Nanobody variants against a Loktanella DUF3572 protein

Target, a DUF3572 domain-containing protein from an unclassified Loktanella: MTPEYAEIIALQALAHVVADQDLSAAFMGPNGLSAGDMRAGATDPAFLAALLEFLCQRDDWVMAFCDAHGHAYEVPMQARYSLPGNEEVSWT

Starting nanobody (VHH): EVQLVESGGGLVQAGESLRLSCAASGSTSVVLKMGWYRQPPGKQREGVAAIGLLNKTEYAESVKGRFAISKANAKNTVYLQMNSLRPEDTAVYYCKVRISYRDYWGQGTQVTVSS

Modelled complex:
Amino acid sequence: MTPEYAEIIALQALAHVVADQDLSAAFMGPNGLSAGDMRAGATDPAFLAALLEFLCQRDDWVMAFCDAHGHAYEVPMQARYSLPGNEEVSWT
Amino acid sequence: EVQLVESGGGLVQAGESLRLSCAASGSTSVVLKMGWYRQPPGKQREGVAAIGLLNKTEYAESVKGRFAISKANAKNTVYLQMNSLRPEDTAVYYCKVRISYRDYWGQGTQVTVSS
């Protein structure tokens, strides 16, 4: 998919996670994130990639998101790897 | 304005342990990655360990099994537990923090391991 479409998918996923109390707590708690961080992350492809990867940790989370937005179940992971600048550079 | 405060360096004997800490403050943007580099005497700076979102960790081969990186979720603080220290671990250790698209460096803390 194009990077632009991948960003649309990622922003839908961000809104989905923010709207669900259990998902938002499960993402924000372990990463030490505030509500402000979630808003700031909307314009950061590395943050959006981490969000999509989080969503893909469980099949039931992926299915609920995809069913709500009319996407095939492989779409969130395809979007994760189609985001601009998604290549991780090792520090070691 | 981002500020990094490093602590925990010092002089120890081979086989002993030290714990480095680095606290990042002064930014409302997401901290994407935190880690440690070191510069041994007369050598170039090299990466030691890093931790990112979803607790993804990286280690240099020379420190795997001896060093452990961790973070305090709400404090933007990274720790490096250095066990089984060797004289070759002697270096100035620098904290590095990535916030948004910018990298920030600490001032460095000396670690000296005597035989």

The site comprised a largely helical face of the target, from Phe27 to Gln57, together with Arg80 and the C-terminal tail, Glu88 to Thr92. All structures and binding changes were computed, and none was measured at the bench. Residues are numbered sequentially along each chain, with no antibody scheme. Mutations were always in the binder, and each variant was built on and compared with the best design so far, called the reference.

1. After Glu58Ala/Tyr59Ile, predicted affinity was far lower. In CDR2, Glu58 had hydrogen-bonded to target Ser90 and the backbone of target Trp91, while Tyr59 only grazed target Thr92. The variant could not be placed reliably. Alanine cannot make those side-chain bonds, a plausible cause, although the two mutations were not separated.

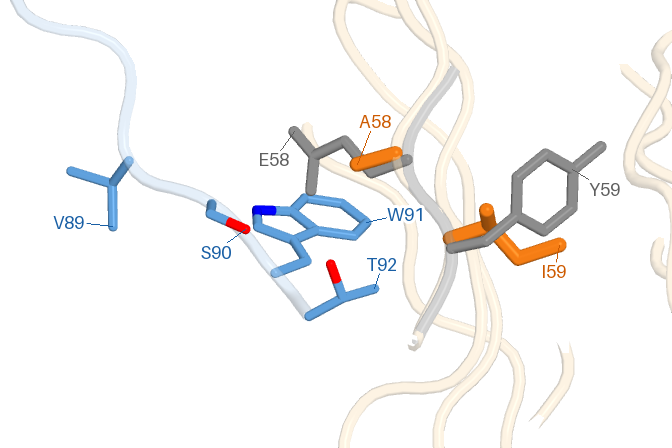
Glu58Ala/Tyr59Ile overlaid on the earlier design's pose near target Ser90, Trp91 and Thr92, with old side chains gray, new ones orange and target residues blue. Dashes in these pictures mark polar contacts in a single prediction; the text follows the consensus of the predictions, so the two can differ.

2. Lys33Val/Leu54Val was a large predicted setback. Lys33 in CDR1 had lain against target Trp91 and bonded to the backbone of target Val89, and the backbone of Leu54 in CDR2 had bonded to target Asn31. No dependable complex emerged. Valine is shorter than either residue and may have lacked the reach at one or both positions.

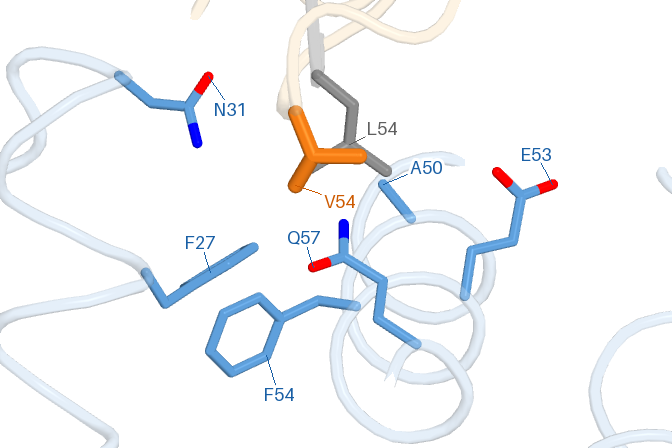
Leu54Val near target Phe27, Asn31, Ala50, Glu53 and Phe54.

3. Modelled binding by Ser29Gly/Tyr101Arg far surpassed that of the reference. In CDR1, Ser29 had made no steady contact, and glycine only brushed target Asp37. In CDR3, Tyr101 had rested on target Pro45, whereas arginine skimmed target Pro45, Pro84 and Gly85. These light contacts did not explain the gain, though added positive charge might suit this acidic target. Both mutations were kept.

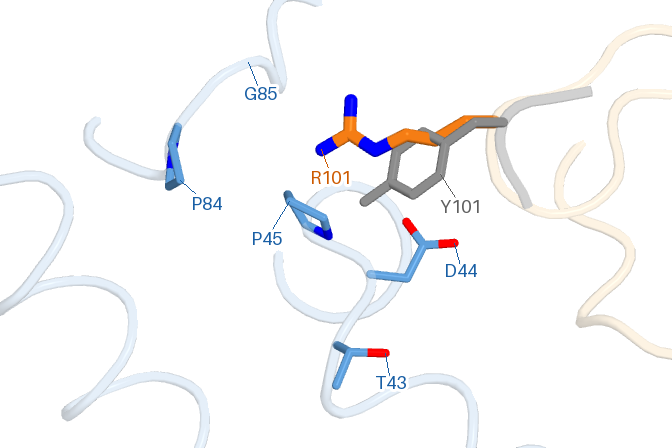
Tyr101Arg near target Pro45, Pro84 and Gly85.

4. With Gly35Leu/Leu53Ile, the binder was predicted to hold the target far less firmly. Gly35 in CDR1 had sat just within reach of target Trp91, and Leu53 in CDR2 had nestled against target Asn31, Phe47 and Ala50. The new pose was uncertain. Leucine may have crowded the tryptophan, or isoleucine's branching may have fitted the helical face poorly.

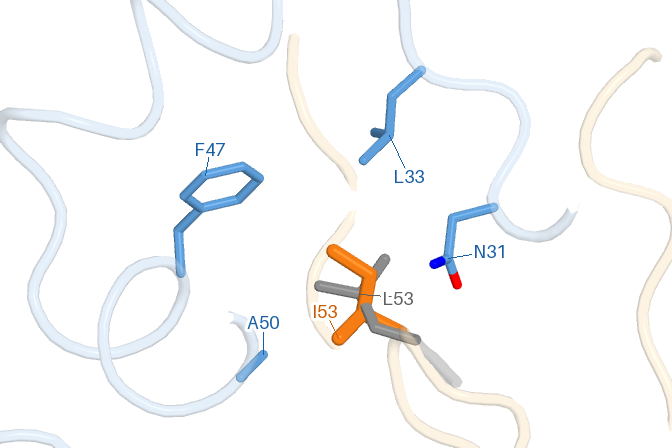
Leu53Ile among target Asn31, Leu33, Phe47 and Ala50.

5. Taken alone, Glu58Lys was expected to bind far less tightly than the reference. Glu58 had bonded to target Ser90 and the Trp91 backbone and lain against target Thr92, but lysine gave no trustworthy pose. Replacing a hydrogen-bond acceptor with a positively charged donor probably undid the grip on the tail.

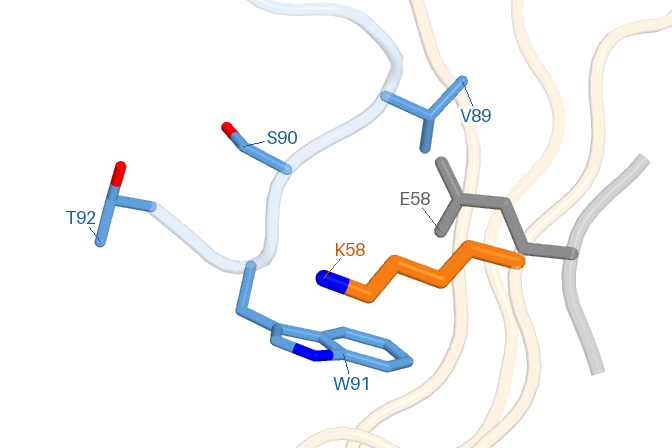
Glu58Lys beside target Val89, Ser90, Trp91 and Thr92.

6. With Leu32Ile, the binder was predicted to bind more avidly. Leucine at this CDR1 position had leaned on target Phe47, and isoleucine covered target Ala46 as well. Broader nonpolar contact may have helped, and the variant became the reference.

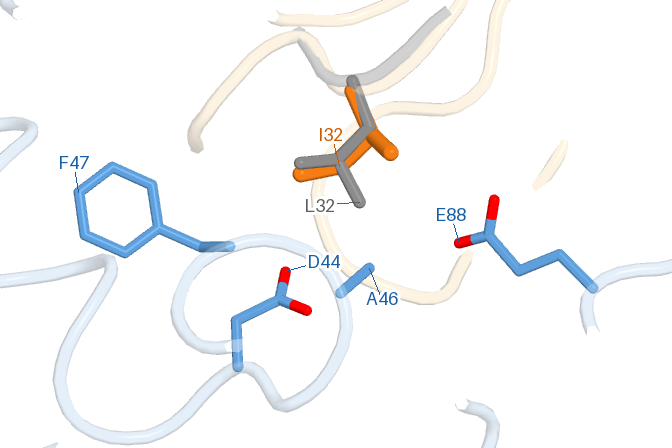
Leu32Ile beside target Ala46 and Phe47.

7. After Lys33Leu/Arg101Thr, computed affinity fell steeply. In the reference, Lys33 lay on target Trp91, while Arg101 now bonded to the backbone of target Thr43 and rested on target Pro45. The variant found no convincing placement. Both mutations removed a long, positive side chain, and either could have been responsible.

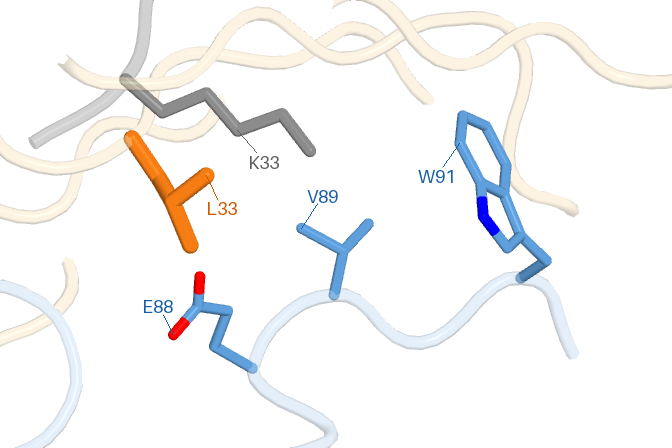
Lys33Leu near target Glu88, Val89 and Trp91.

8. Glu58Asn amounted to a major setback in the prediction. Asparagine lost glutamate's hydrogen bonds to target Ser90 and Trp91 and only grazed target Thr92. Binder Arg98 also came off target Trp91. Polarity alone seemed insufficient here, suggesting a need for glutamate's length, its charge or both.

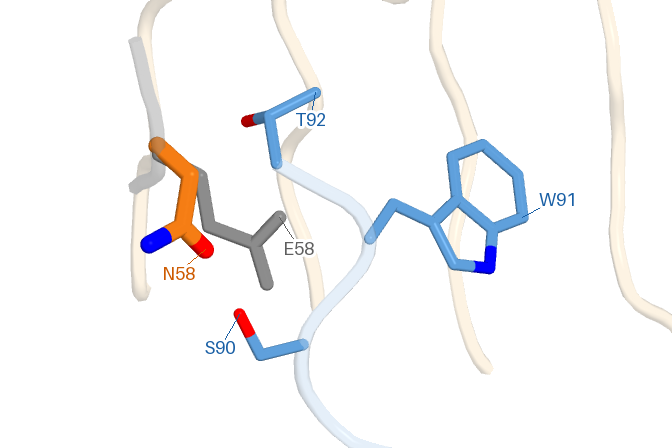
Glu58Asn beside target Ser90, Trp91 and Thr92.

9. Predicted binding by Gly52Ala/Ser100Lys exceeded that of the reference. Position 52 in CDR2 made no steady contact before or after. In CDR3, Ser100 had only brushed target Asp44, whereas lysine lay against it and hydrogen-bonded to target Thr43. Binder Glu58 also gained bonds to target Thr92, and binder Lys75 to the backbone of target Gly32. Lysine's reach and charge plausibly suited the aspartate, but alanine may have contributed by stiffening CDR2. Both were carried forward.

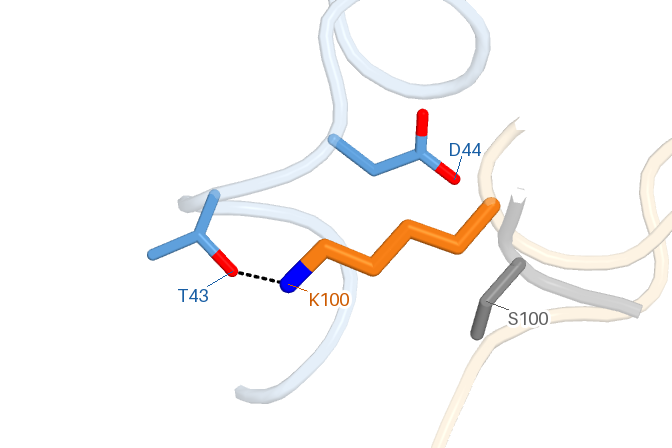
Ser100Lys beside target Thr43 and Asp44.

10. With Leu54His/Glu58Leu, the modelled hold on the target was far weaker. Leu54 had been seated among target Phe27, Ala50, Glu53 and Phe54, and Glu58 had bonded along target Ser90 to Thr92. No reliable pose remained. A polar ring in a mostly nonpolar pocket and a hydrocarbon facing hydrogen-bond donors were both likely mismatches.

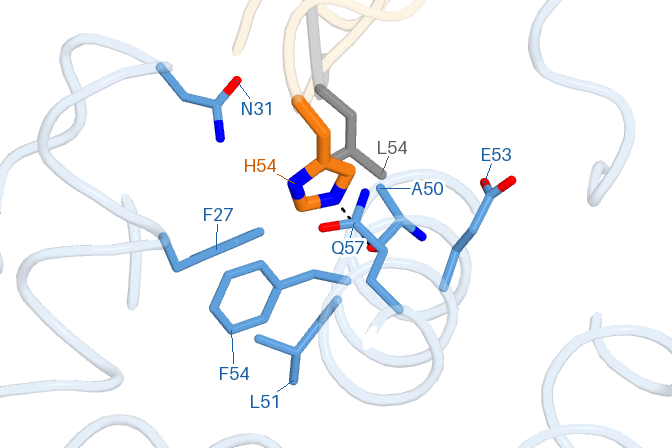
Leu54His among target Phe27, Ala50, Glu53 and Phe54.

11. On its own, the reversion Ile32Leu was expected to bind about as tightly as the reference. Leucine now covered target Ala46 and Phe47 just as isoleucine had, although binder Leu53 lost contact with target Phe47. Isoleucine's earlier advantage may therefore have depended on the surrounding sequence. The reference retained Ile32.

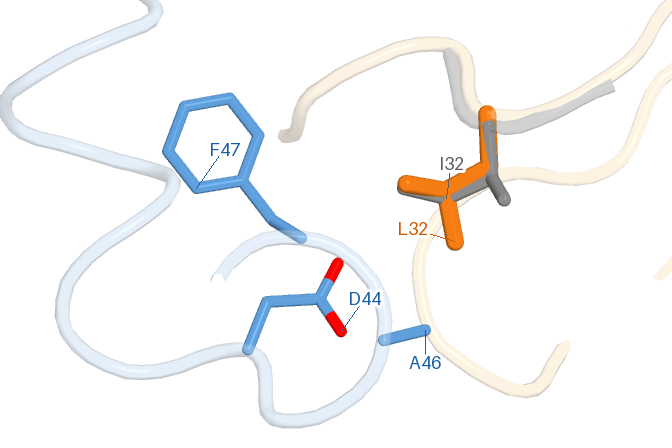
Ile32Leu near target Asp44, Ala46 and Phe47.

12. With Ile32Tyr/Lys33Val, the binder was predicted to bind much less avidly. Tyrosine kept the contacts with target Ala46 and Phe47, bonded to target Asp44 and reached target Glu88 and Val89. At position 33, valine met target Val89 instead of Trp91. Among other shifts, binder Arg98 engaged target Glu87 and Glu88, while binder Val30, Leu53 and Leu54 lost contact with target Ala40, Phe47 and Ala50, respectively. The new contacts apparently did not make up for the disturbed nonpolar packing.

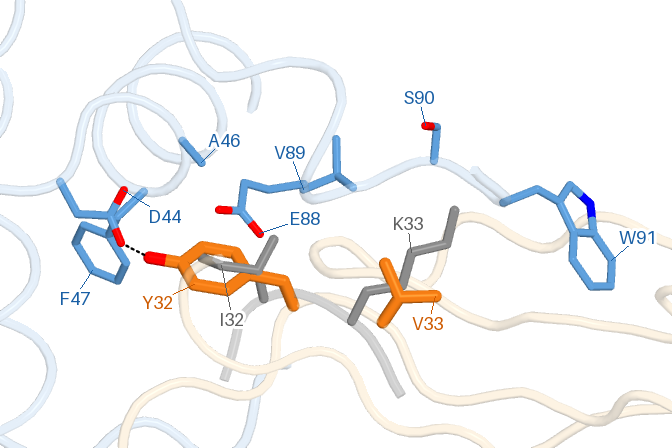
Ile32Tyr/Lys33Val near target Asp44, Phe47, Glu88, Val89 and Trp91.

13. After Leu53Arg, predicted affinity was much lower. Leucine had fitted against target Asn31, Phe47 and Ala50, and arginine left the binding mode unresolved. This mostly nonpolar patch probably could not accommodate a long, charged side chain, despite the target's overall acidity.

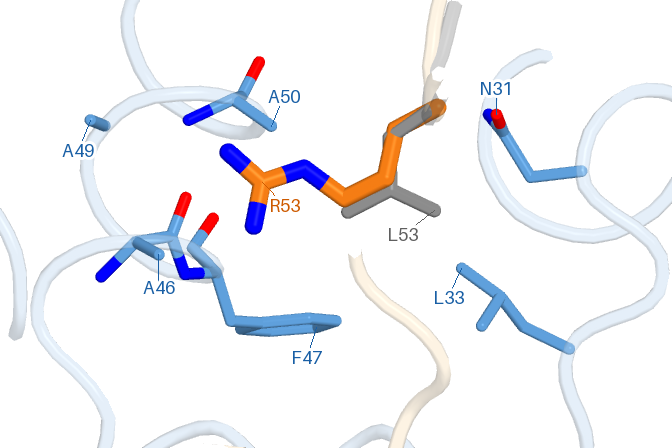
Leu53Arg overlaid on the earlier design's pose, near target Asn31, Leu33, Phe47 and Ala50.

14. Val30Thr/Tyr59Arg was a computed setback. Val30 in CDR1 had touched target Asp37, Ala40 and Phe47. Threonine added a bond to the Asp37 backbone but lost Ala40, and position 59 still only grazed target Thr92. Binder Asn73 gained contacts with target Pro30 and Gly32, but binder Lys75 lost its links to target Gly32 and Asp37, and binder Glu58 lost a bond to target Thr92. The exchange seemed unfavorable, though neither mutation could be singled out.

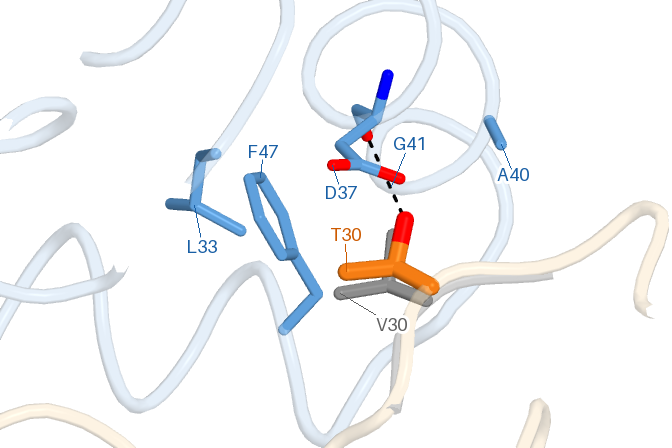
Val30Thr near target Asp37, Ala40 and Phe47.

15. Modelled binding by Arg98Asn resembled that of the reference. Both side chains at this CDR3 position rested on target Trp91, suggesting that the contact did not require a positive charge. Arg98 stayed.

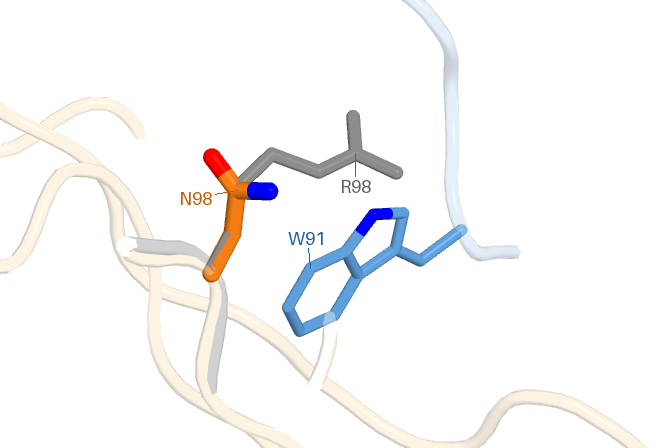
Arg98Asn beside target Trp91.

16. With Lys33Ile, the binder was predicted to grip the target less firmly. Isoleucine still touched target Trp91, and binder Trp36 gained a backbone bond to it. However, binder Lys56 lost its salt bridge to target Glu88, binder Glu58 a bond to target Thr92, and binder Arg98 its contact with target Trp91. Lysine's flexible chain or charge may have helped seat the tail, consistent with the declines in the variants carrying valine or leucine here.

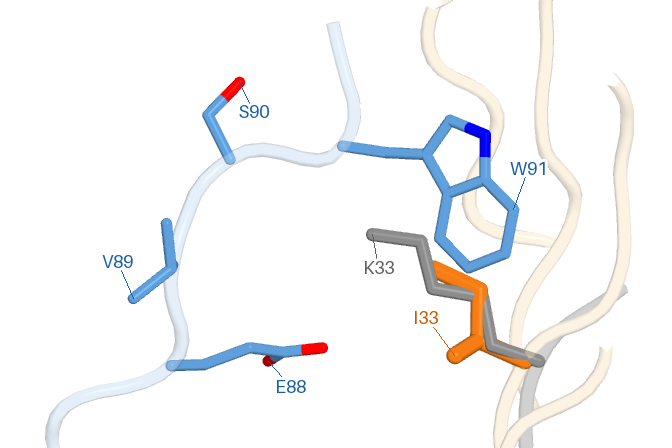
Lys33Ile near target Glu88, Val89, Ser90 and Trp91.

The best design was variant 9, which carried Ser29Gly/Leu32Ile/Gly52Ala/Ser100Lys/Tyr101Arg. Its modelled interface was confident, and it was predicted to bind far better than the starting nanobody.

Final sequence: EVQLVESGGGLVQAGESLRLSCAASGSTGVVIKMGWYRQPPGKQREGVAAIALLNKTEYAESVKGRFAISKANAKNTVYLQMNSLRPEDTAVYYCKVRIKRRDYWGQGTQVTVSS

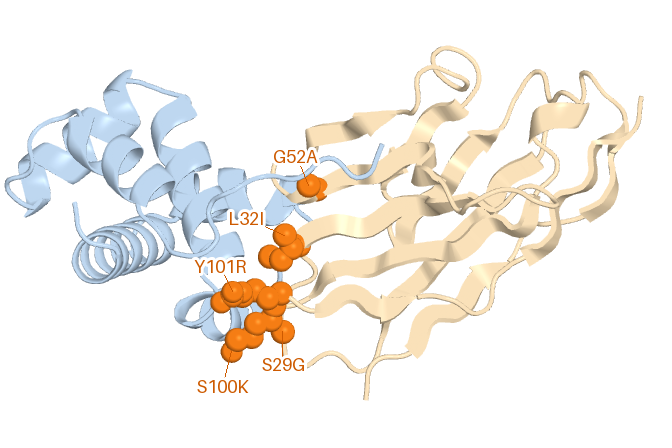
The whole final complex, with the target pale blue, the binder pale orange and side chains that differ from the start as orange spheres.

The predictions favored a binder that held both the target's tail and its helical face. At the tail, they favored binder Glu58 for hydrogen bonds to target Ser90 through Thr92, and binder Lys33 against target Trp91. That tryptophan was also flanked by binder Tyr37, Ala50, Lys96 and position 98, which accepted arginine or asparagine.

On the helical face, they favored aliphatic binder residues: Val30, isoleucine or leucine at 32, and Leu53 around target Phe47, with Leu54 against target Phe27 and Phe54. Positive side chains appeared to suit the acidic rim, with binder Lys56 by target Glu53 and Glu88, Lys75 by target Asp37, and Lys100 by target Asp44. Gly29 and Arg101 were favored as a pair.

The clearest changes to avoid were replacing Glu58, putting a branched nonpolar residue at 33 and putting arginine at 53. Bulk at 32 or 35 and substitutions at 30 or 54 were also suspect, but were seen only alongside other mutations.